Interviewer: The target is the GntR-family transcriptional regulator YhcF from Sphingobacterium: MLFTSDKPIYQQLVELIQIDILENKWPEGERVPSVRELAGNLEVNPGTVMRAYEQLQEEQILFNLRGRGLFVAEHAKAIILKSQQRYMIELEMPNFIKKMKQLDISIEEFIKQHNQS

The starting nanobody, numbered sequentially, is: QVQLQESGGGLVQAGGSLRLSCAASGRSGILAEMGWYRQAPGKERELVATITVFGSTNYADSVRGRFTIARDNAKNTVYLQMNSLNPEDTAVYYCNAIVLNDETDRSEPYWGQGTQVTVSS

Here is the predicted structure of the unmutated complex.
């Protein structure tokens, strides 16, 4: 689920920006809005945007060009996809399978039904 | 608290069009996602379309190509253009918004009261 109450909102903002990058709303290699510009547009505390941008830089999805601002990395989509695949495989899928077992839902039957859709 | 005001529902003949609107007021954070869900009699509420604050869209397969969601961030309003309507589109349509509240550090869903769309054959 994209939006859940169990994550800080700066993390949910990170995920929104990742969607934008994947859908070419923020193209690779191009400049992103400054912290101040984005916070103003979203009507949110600049600290929230700053925290989100710091995480995206730590993940090498954004990078800083001295005197030019922040940019989307040339391989940002690949990084995002790999990170989302890891998160799904290591966290979401195990929890989903655990819930299916608790509800007595057959994993094998679910897969068969989805493959026929 | 965020309040959602829907409009644009009604009765229309098959093949016709309707445009739904939903305006959000009382904003207390990022309107991260807005969208439309629908519930037909005897069925569960289902996704129709969503749009993020940055413009990324998602559509149910049953409406893809016929419905278009759009958003005006300056007005905090989401629109659903529904074309080529058929009787299976008959439902109560609910506006939904997901707000990222930076005061509480929580995401919060909000729902409208719903607007009836009826498609006659």
């Amino acid at each position: 689920m994209l939006f859940t109450s169990d994550k800080p909102i700066y993390q949910q903002l990170v995920e929104l920006i990742q969607i934008d990058i994947l859908e070419n709303k923020w193209p690779e290699g191009e400049r992103v809005p400054s912290v101040r510009e984005l916070a103003g547009n979203l009507e949110v505390n600049p600290g929230t945007v700053m925290r989100a941008y710091e995480q995206l830089q730590e993940e090498q999805i954004l990078f800083n060009l001295r005197g030019r601002g922040l940019f989307v990395a040339e391989h940002a989509k690949a990084i995002i996809l790999k990170s989302q695949q890891r998160y799904m495989i290591e966290l979401e899928m195990p929890n989903f399978i655990k819930k299916m077992k608790q509800l007595d839902i057959s994993i094998e039957e679910f897969i068969k039904q989805h493959n026929q859709s | 608290q965020v309040q959602l005001q829907e409009s644009g529902g009604g009765l229309v003949q098959a093949g016709g069009s309707l445009r739904l609107s939903c305006a959000a007021s009382g904003r207390s954070g990022i309107l991260a996602e807005m969208g439309w869900y629908r519930q037909a009699p005897g069925k569960e509420r289902e996704l129709v379309a969503t749009i993020t604050v940055f413009g990324s869209t998602n559509y149910a397969d049953s409406v893809r190509g016929r419905f278009t969601i759009a958003r005006d961030n300056a007005k905090n309003t989401v629109y659903l253009q529904m074309n080529s309507l058929n009787p299976e589109d008959t439902a109560v349509y609910y506006c939904n918004a997901i707000v990222l509240n930076d005061e509480t550090d929580r995401s919060e869903p909000y729902w409208g009261q719903g607007t009836q769309v009826t498609v006659s054959s």

All structures and outcomes here are computed predictions of the interface, not measurements.

Does the T57R+D102T candidate still hold onto the target as well as the starting design?

Designer: No, it is predicted to hold far less well, and no reliable pose emerges. Binder T57 has no steady contact, but D102 in CDR3 rests on target V44 and hydrogen-bonds to the N45 backbone. Threonine may be too short to keep that bond.

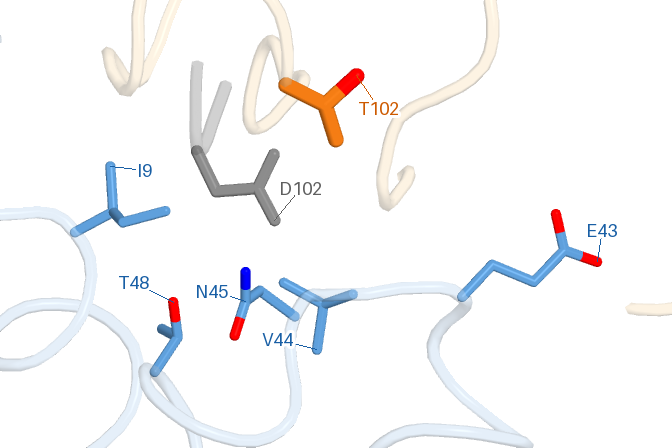
D102T overlaid on the earlier pose near target V44 and N45, with the old side chain gray, the new orange and target residues blue. These views use one predicted model apiece and draw its polar contacts as dashes; the text goes by what most predictions agree on, which may be fewer bonds.

Interviewer: Does E33N+S56L+L100F impair binding?

Designer: Yes, predicted binding is severely impaired, and the placement becomes uncertain. In the baseline, E33 touches target F3, S56 hydrogen-bonds to target D20, and L100 nestles against target F3, I9 and Q12. Leucine cannot replace serine's bond, and phenylalanine may crowd position 100.

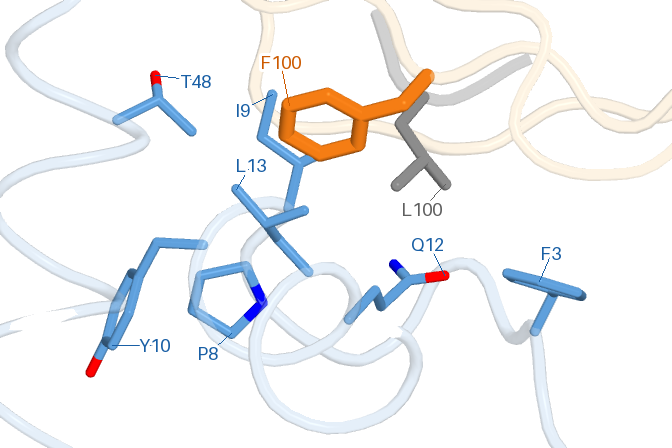
L100F overlaid on the earlier pose near target F3, I9 and Q12.

Interviewer: What's I30L+A32L likely to do to binding?

Designer: Likely diminish it greatly, leaving no dependable pose. In CDR1, I30 lies against target L42 and V44, and A32 against target F3. Both stay hydrophobic, so the trouble may be shape or added bulk.

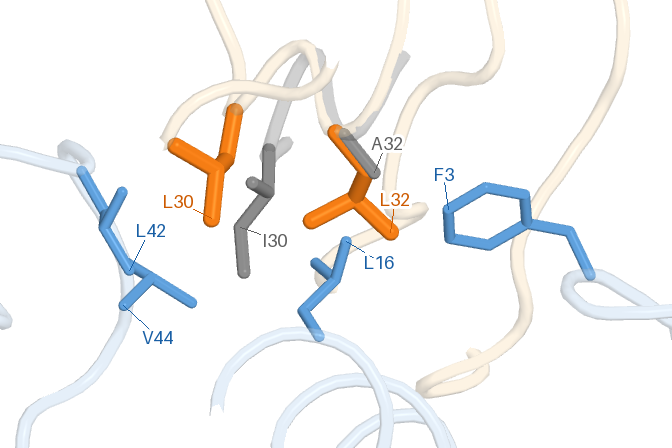
I30L+A32L overlaid on the earlier pose near target F3, L42 and V44.

Interviewer: Would F54T+S107L hurt how this binder sticks?

Designer: Yes, it's predicted to hurt badly, with no settled binding mode. F54 in CDR2 fills a largely hydrophobic pocket formed by target L16, I17, D20, W26, L38 and L42, which threonine would probably leave partly empty. Leucine also removes the hydroxyl of S107, a residue bonded to the backbone of target T4 and S5.

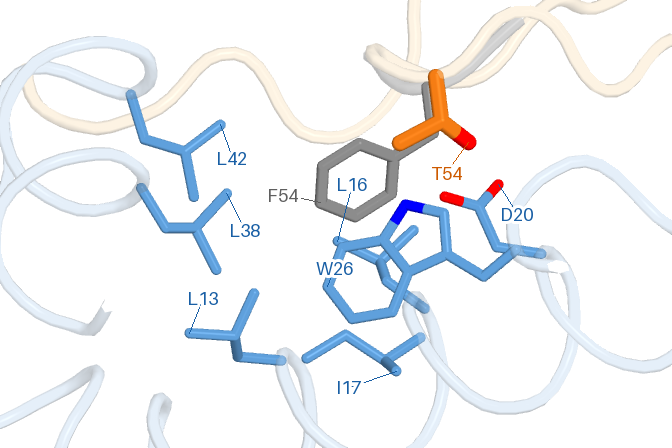
F54T overlaid on the earlier pose near target I17, W26 and L38.

Interviewer: Is S56R+T57Q better, worse or the same as the baseline?

Designer: Much worse, by prediction, and it cannot be placed reliably. Arginine might seem suited to target D20 and E23, but S56 already bonds to the first and touches the second. A long side chain may not fit there, though T57Q could contribute too.

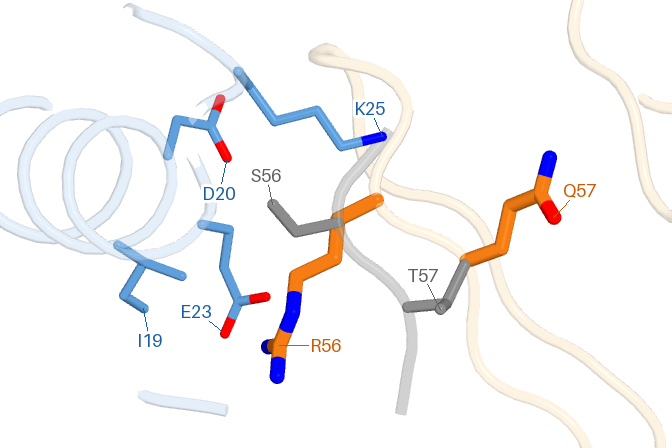
S56R+T57Q near target D20 and E23.

Interviewer: How should T57V+I98L rank against the baseline?

Designer: Far below it in predicted binding, without a trustworthy pose. Binder I98 leans on target F3, while T57 makes no lasting contact. Both substitutions are conservative, and the contacts don't explain so large a drop.

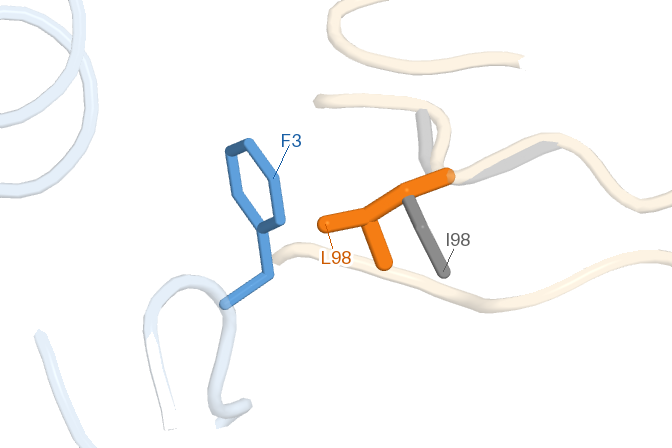
I98L overlaid on the earlier pose near target F3.

Interviewer: Does T52R+N101S hold on as well as the baseline?

Designer: Yes, and even better in the prediction, so it becomes the baseline. T52 in CDR2 touches only target L16, whereas R52 also reaches I19. Its long chain plausibly covers more hydrophobic surface while bringing positive charge toward an acidic patch. Binder position 101 only grazes target I9 either way, although neither substitution is tested alone.

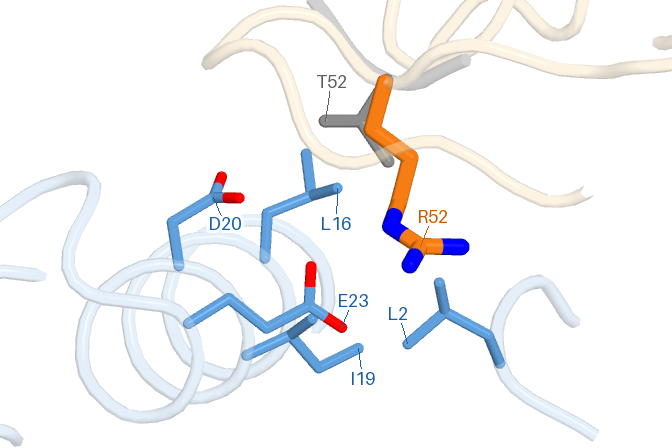
T52R near target L16, I19, D20 and E23.

Interviewer: Does S56Q+T57S impair binding?

Designer: Yes, heavily in the model, and the pose is unresolved. Binder S56 now hydrogen-bonds to both target D20 and E23, while T57 just brushes E23. Glutamine can donate hydrogen bonds too, but perhaps not from serine's close position.

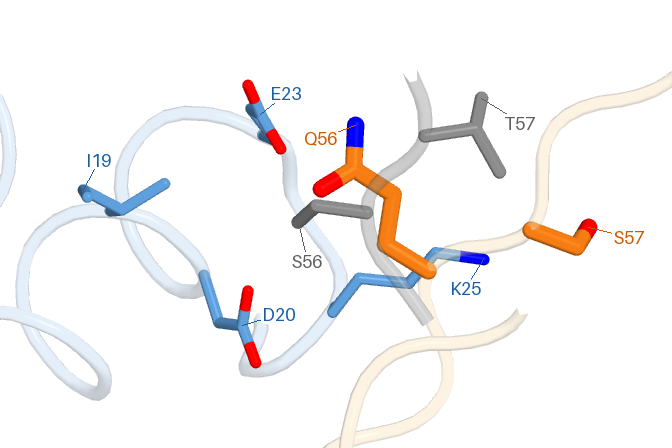
S56Q+T57S near target D20 and E23.

Interviewer: What's D105A+R106Y likely to do?

Designer: Likely weaken binding sharply, with no convincing placement. In CDR3, D105 sits against target P8 and bonds to the I9 backbone, while R106 contacts target S5 and bonds to its backbone. Replacing both may loosen the grip on the target's N-terminal stretch.

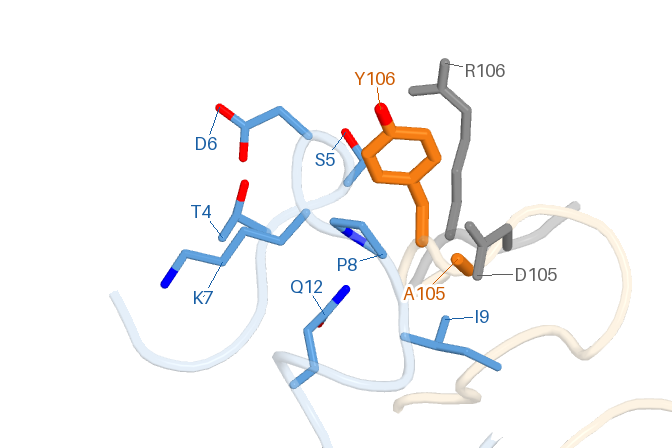
D105A+R106Y overlaid on the earlier pose near target S5, P8 and I9.

Interviewer: Would S28E+I30Y+F54H hurt?

Designer: Yes, it's predicted to hurt greatly, and no firm pose results. Binder S28 has no steady partner, but I30 covers target L13, L42 and V44, beside the F54 pocket. Bulky tyrosine and polar histidine may both suit this greasy surface poorly.

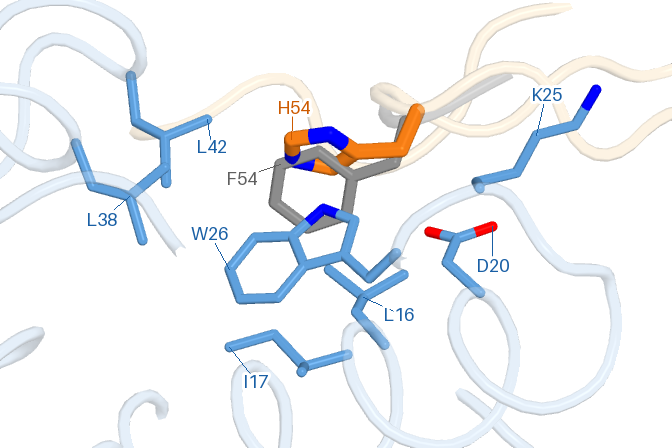
F54H overlaid on the earlier pose near target I17, W26 and L42.

Interviewer: Is V53P+S56T+S107D better, worse or the same?

Designer: Far worse in the model, with its position undetermined. In the baseline, V53 touches target L42, S56 bonds to target D20 and E23, and S107 bonds to the target's T4 backbone. Proline could distort CDR2, threonine adds a branch, and aspartate loses a hydrogen-bond donor. Any could be responsible.

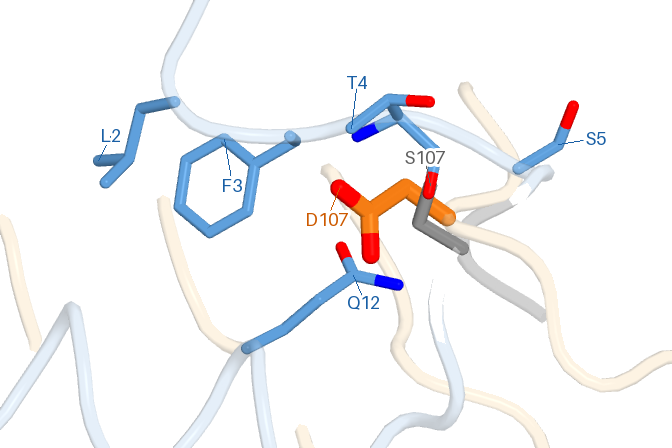
S107D overlaid on the earlier pose near target T4, S5 and Q12.

Interviewer: How should E33Y+I98V+D102E rank?

Designer: Above the baseline in predicted binding, and it is carried forward. Y33 keeps the contact with target F3 and adds L16, hydrophobic neighbors that probably suit a ring better than a carboxylate. The longer E102 retains target V44 and the N45 backbone bond while reaching I9. The smaller V98 scarcely meets target F3, and binder Y37 gains a bond to the target's M1 backbone. The credit can't be divided.

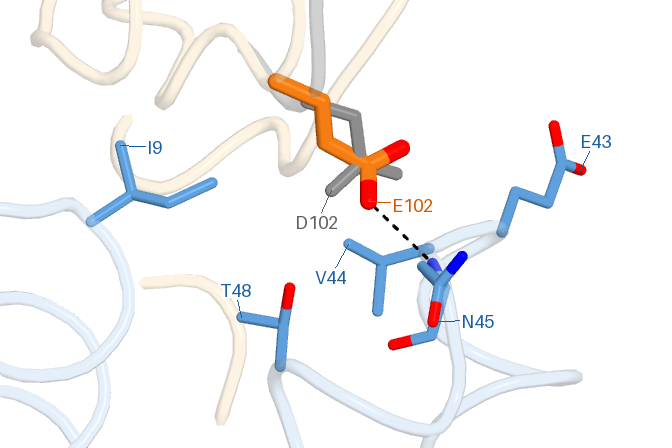
D102E near target I9, V44 and N45.

Interviewer: Does F54H+S56M+E102Y hold on as well?

Designer: No, it is expected to hold far less well, and has no reliable pose. It alters three anchors together: the binder's pocket-filling phenylalanine, its serine bonded to target D20 and E23, and its glutamate bonded to the target's N45 backbone. None of the replacements keeps the same chemistry.

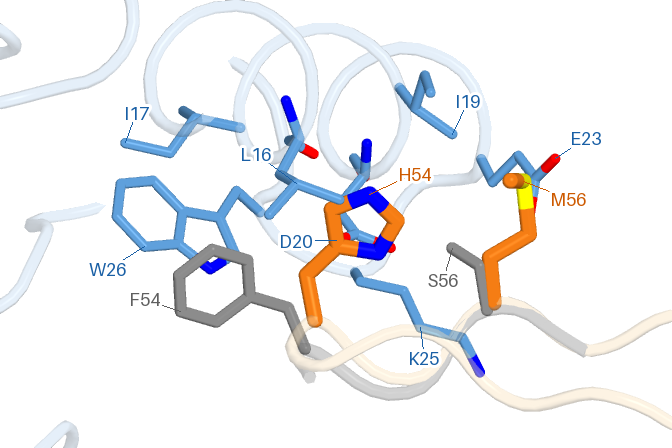
F54H+S56M overlaid on the earlier pose near target D20, E23 and W26.

Interviewer: Does V53I+G55E impair binding?

Designer: Yes, predicted binding falls steeply, though a pose is retained. I53 presses on target L42, which V53 only skims. E55 only brushes target K25, as glycine does, and forms no salt bridge. Elsewhere, binder R27 loses its salt bridge to target E43. Replacing a flexible glycine near acidic D20 may shift the binder, but that is an inference.

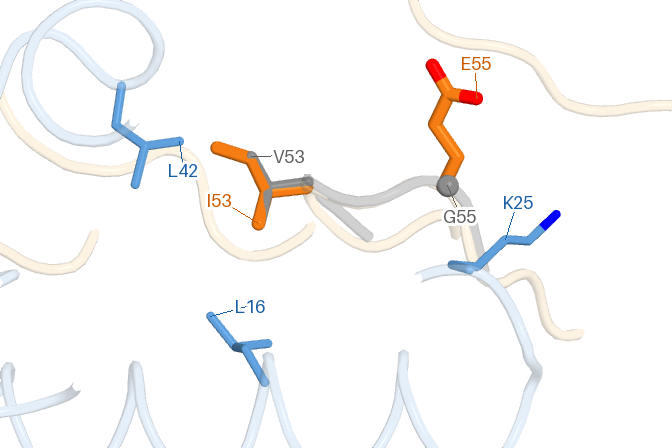
V53I+G55E near target L16, K25 and L42.

Interviewer: What's V98I+P109S likely to do?

Designer: Likely enhance binding, and it becomes the baseline. The restored I98 rests on target L2, whereas valine hardly reaches F3. S109 has less contact with target T4 than proline does, and binder Y33 lets go of target F3. The target's N-terminus seems to resettle, though either substitution could drive that.

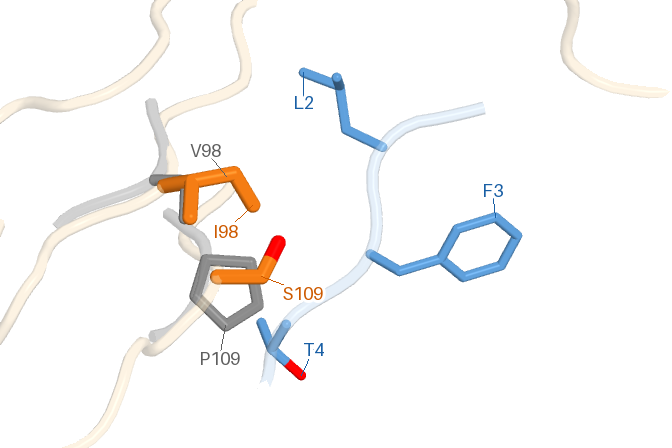
V98I+P109S near target L2, F3 and T4.

Interviewer: Would Y33R+G55N+S101I hurt?

Designer: Yes, it's predicted to hurt considerably, leaving the placement unclear. Binder Y33 lies against target L2 and L16, where arginine would put a charge among hydrophobic groups. G55 and S101 only graze target K25 and I9 respectively, but larger residues there could also disturb the loops.

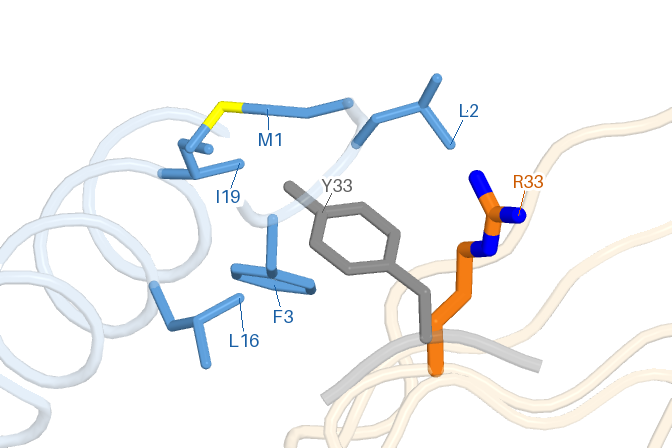
Y33R near target L2, F3 and L16.

Interviewer: Is F54M+R106K better, worse or the same?

Designer: Much worse, by prediction, although it keeps a pose. M54 stays in the pocket and picks up target L16, but loses L13 and L42. K106 touches target D6 just as arginine does. That suggests a flexible chain fills the pocket less well than a flat ring, though the substitutions aren't separated.

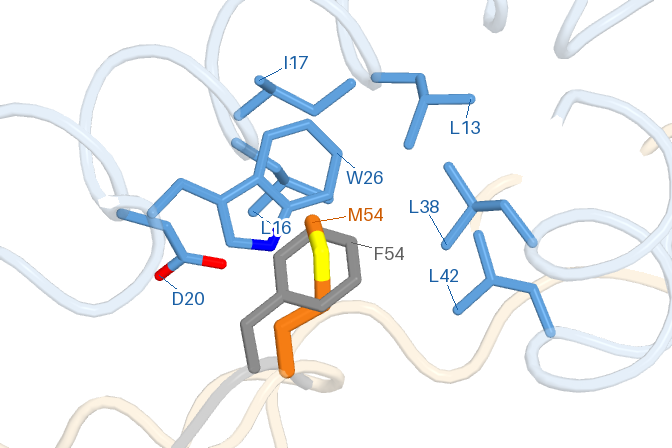
F54M near target L13, L16, W26 and L42.

Interviewer: Which design comes out best overall?

Designer: The one carrying E33Y+T52R+N101S+D102E+P109S. Its predicted binding is far better than the starting design's, with moderate confidence in the interface. Its sequence is: QVQLQESGGGLVQAGGSLRLSCAASGRSGILAYMGWYRQAPGKERELVATIRVFGSTNYADSVRGRFTIARDNAKNTVYLQMNSLNPEDTAVYYCNAIVLSEETDRSESYWGQGTQVTVSS

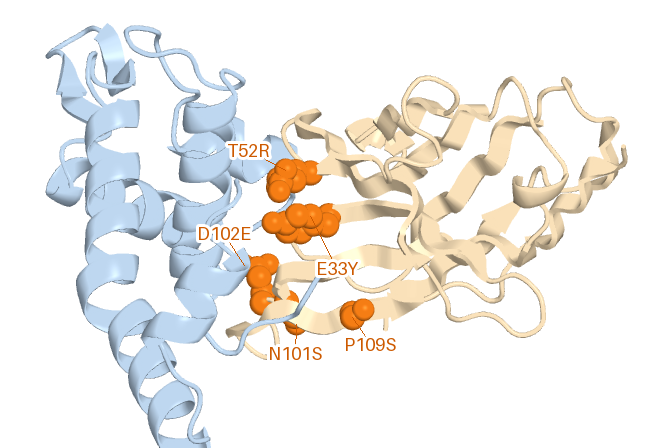
The final complex, with the target pale blue, the binder pale orange and side chains that differ from the start as orange spheres.

Interviewer: What does this target want from a binder?

Designer: The predictions favor hydrophobic cover for its helical face: F54 in the pocket around target I17, W26 and L38, I30 against target L13, L42 and V44, and a small A32 against target L16. Y33 and I98 cover target L2, and L100 meets target I9 and Q12.

At the acidic edge, they favor a small hydrogen-bond donor, S56, for target D20 and E23. The positive charge fits at R52, which forms a salt bridge with target E23 in the final model. In CDR3, they favor polar residues that engage the target's backbone: E102 at N45, D105 at I9 and S107 at S5.

They argue against replacing binder F54, enlarging G55 or S56, or removing those backbone bonds. Every candidate that changes binder T57 also fares badly, despite its minimal contact. Because the substitutions always come in groups, these preferences remain inferences about individual positions.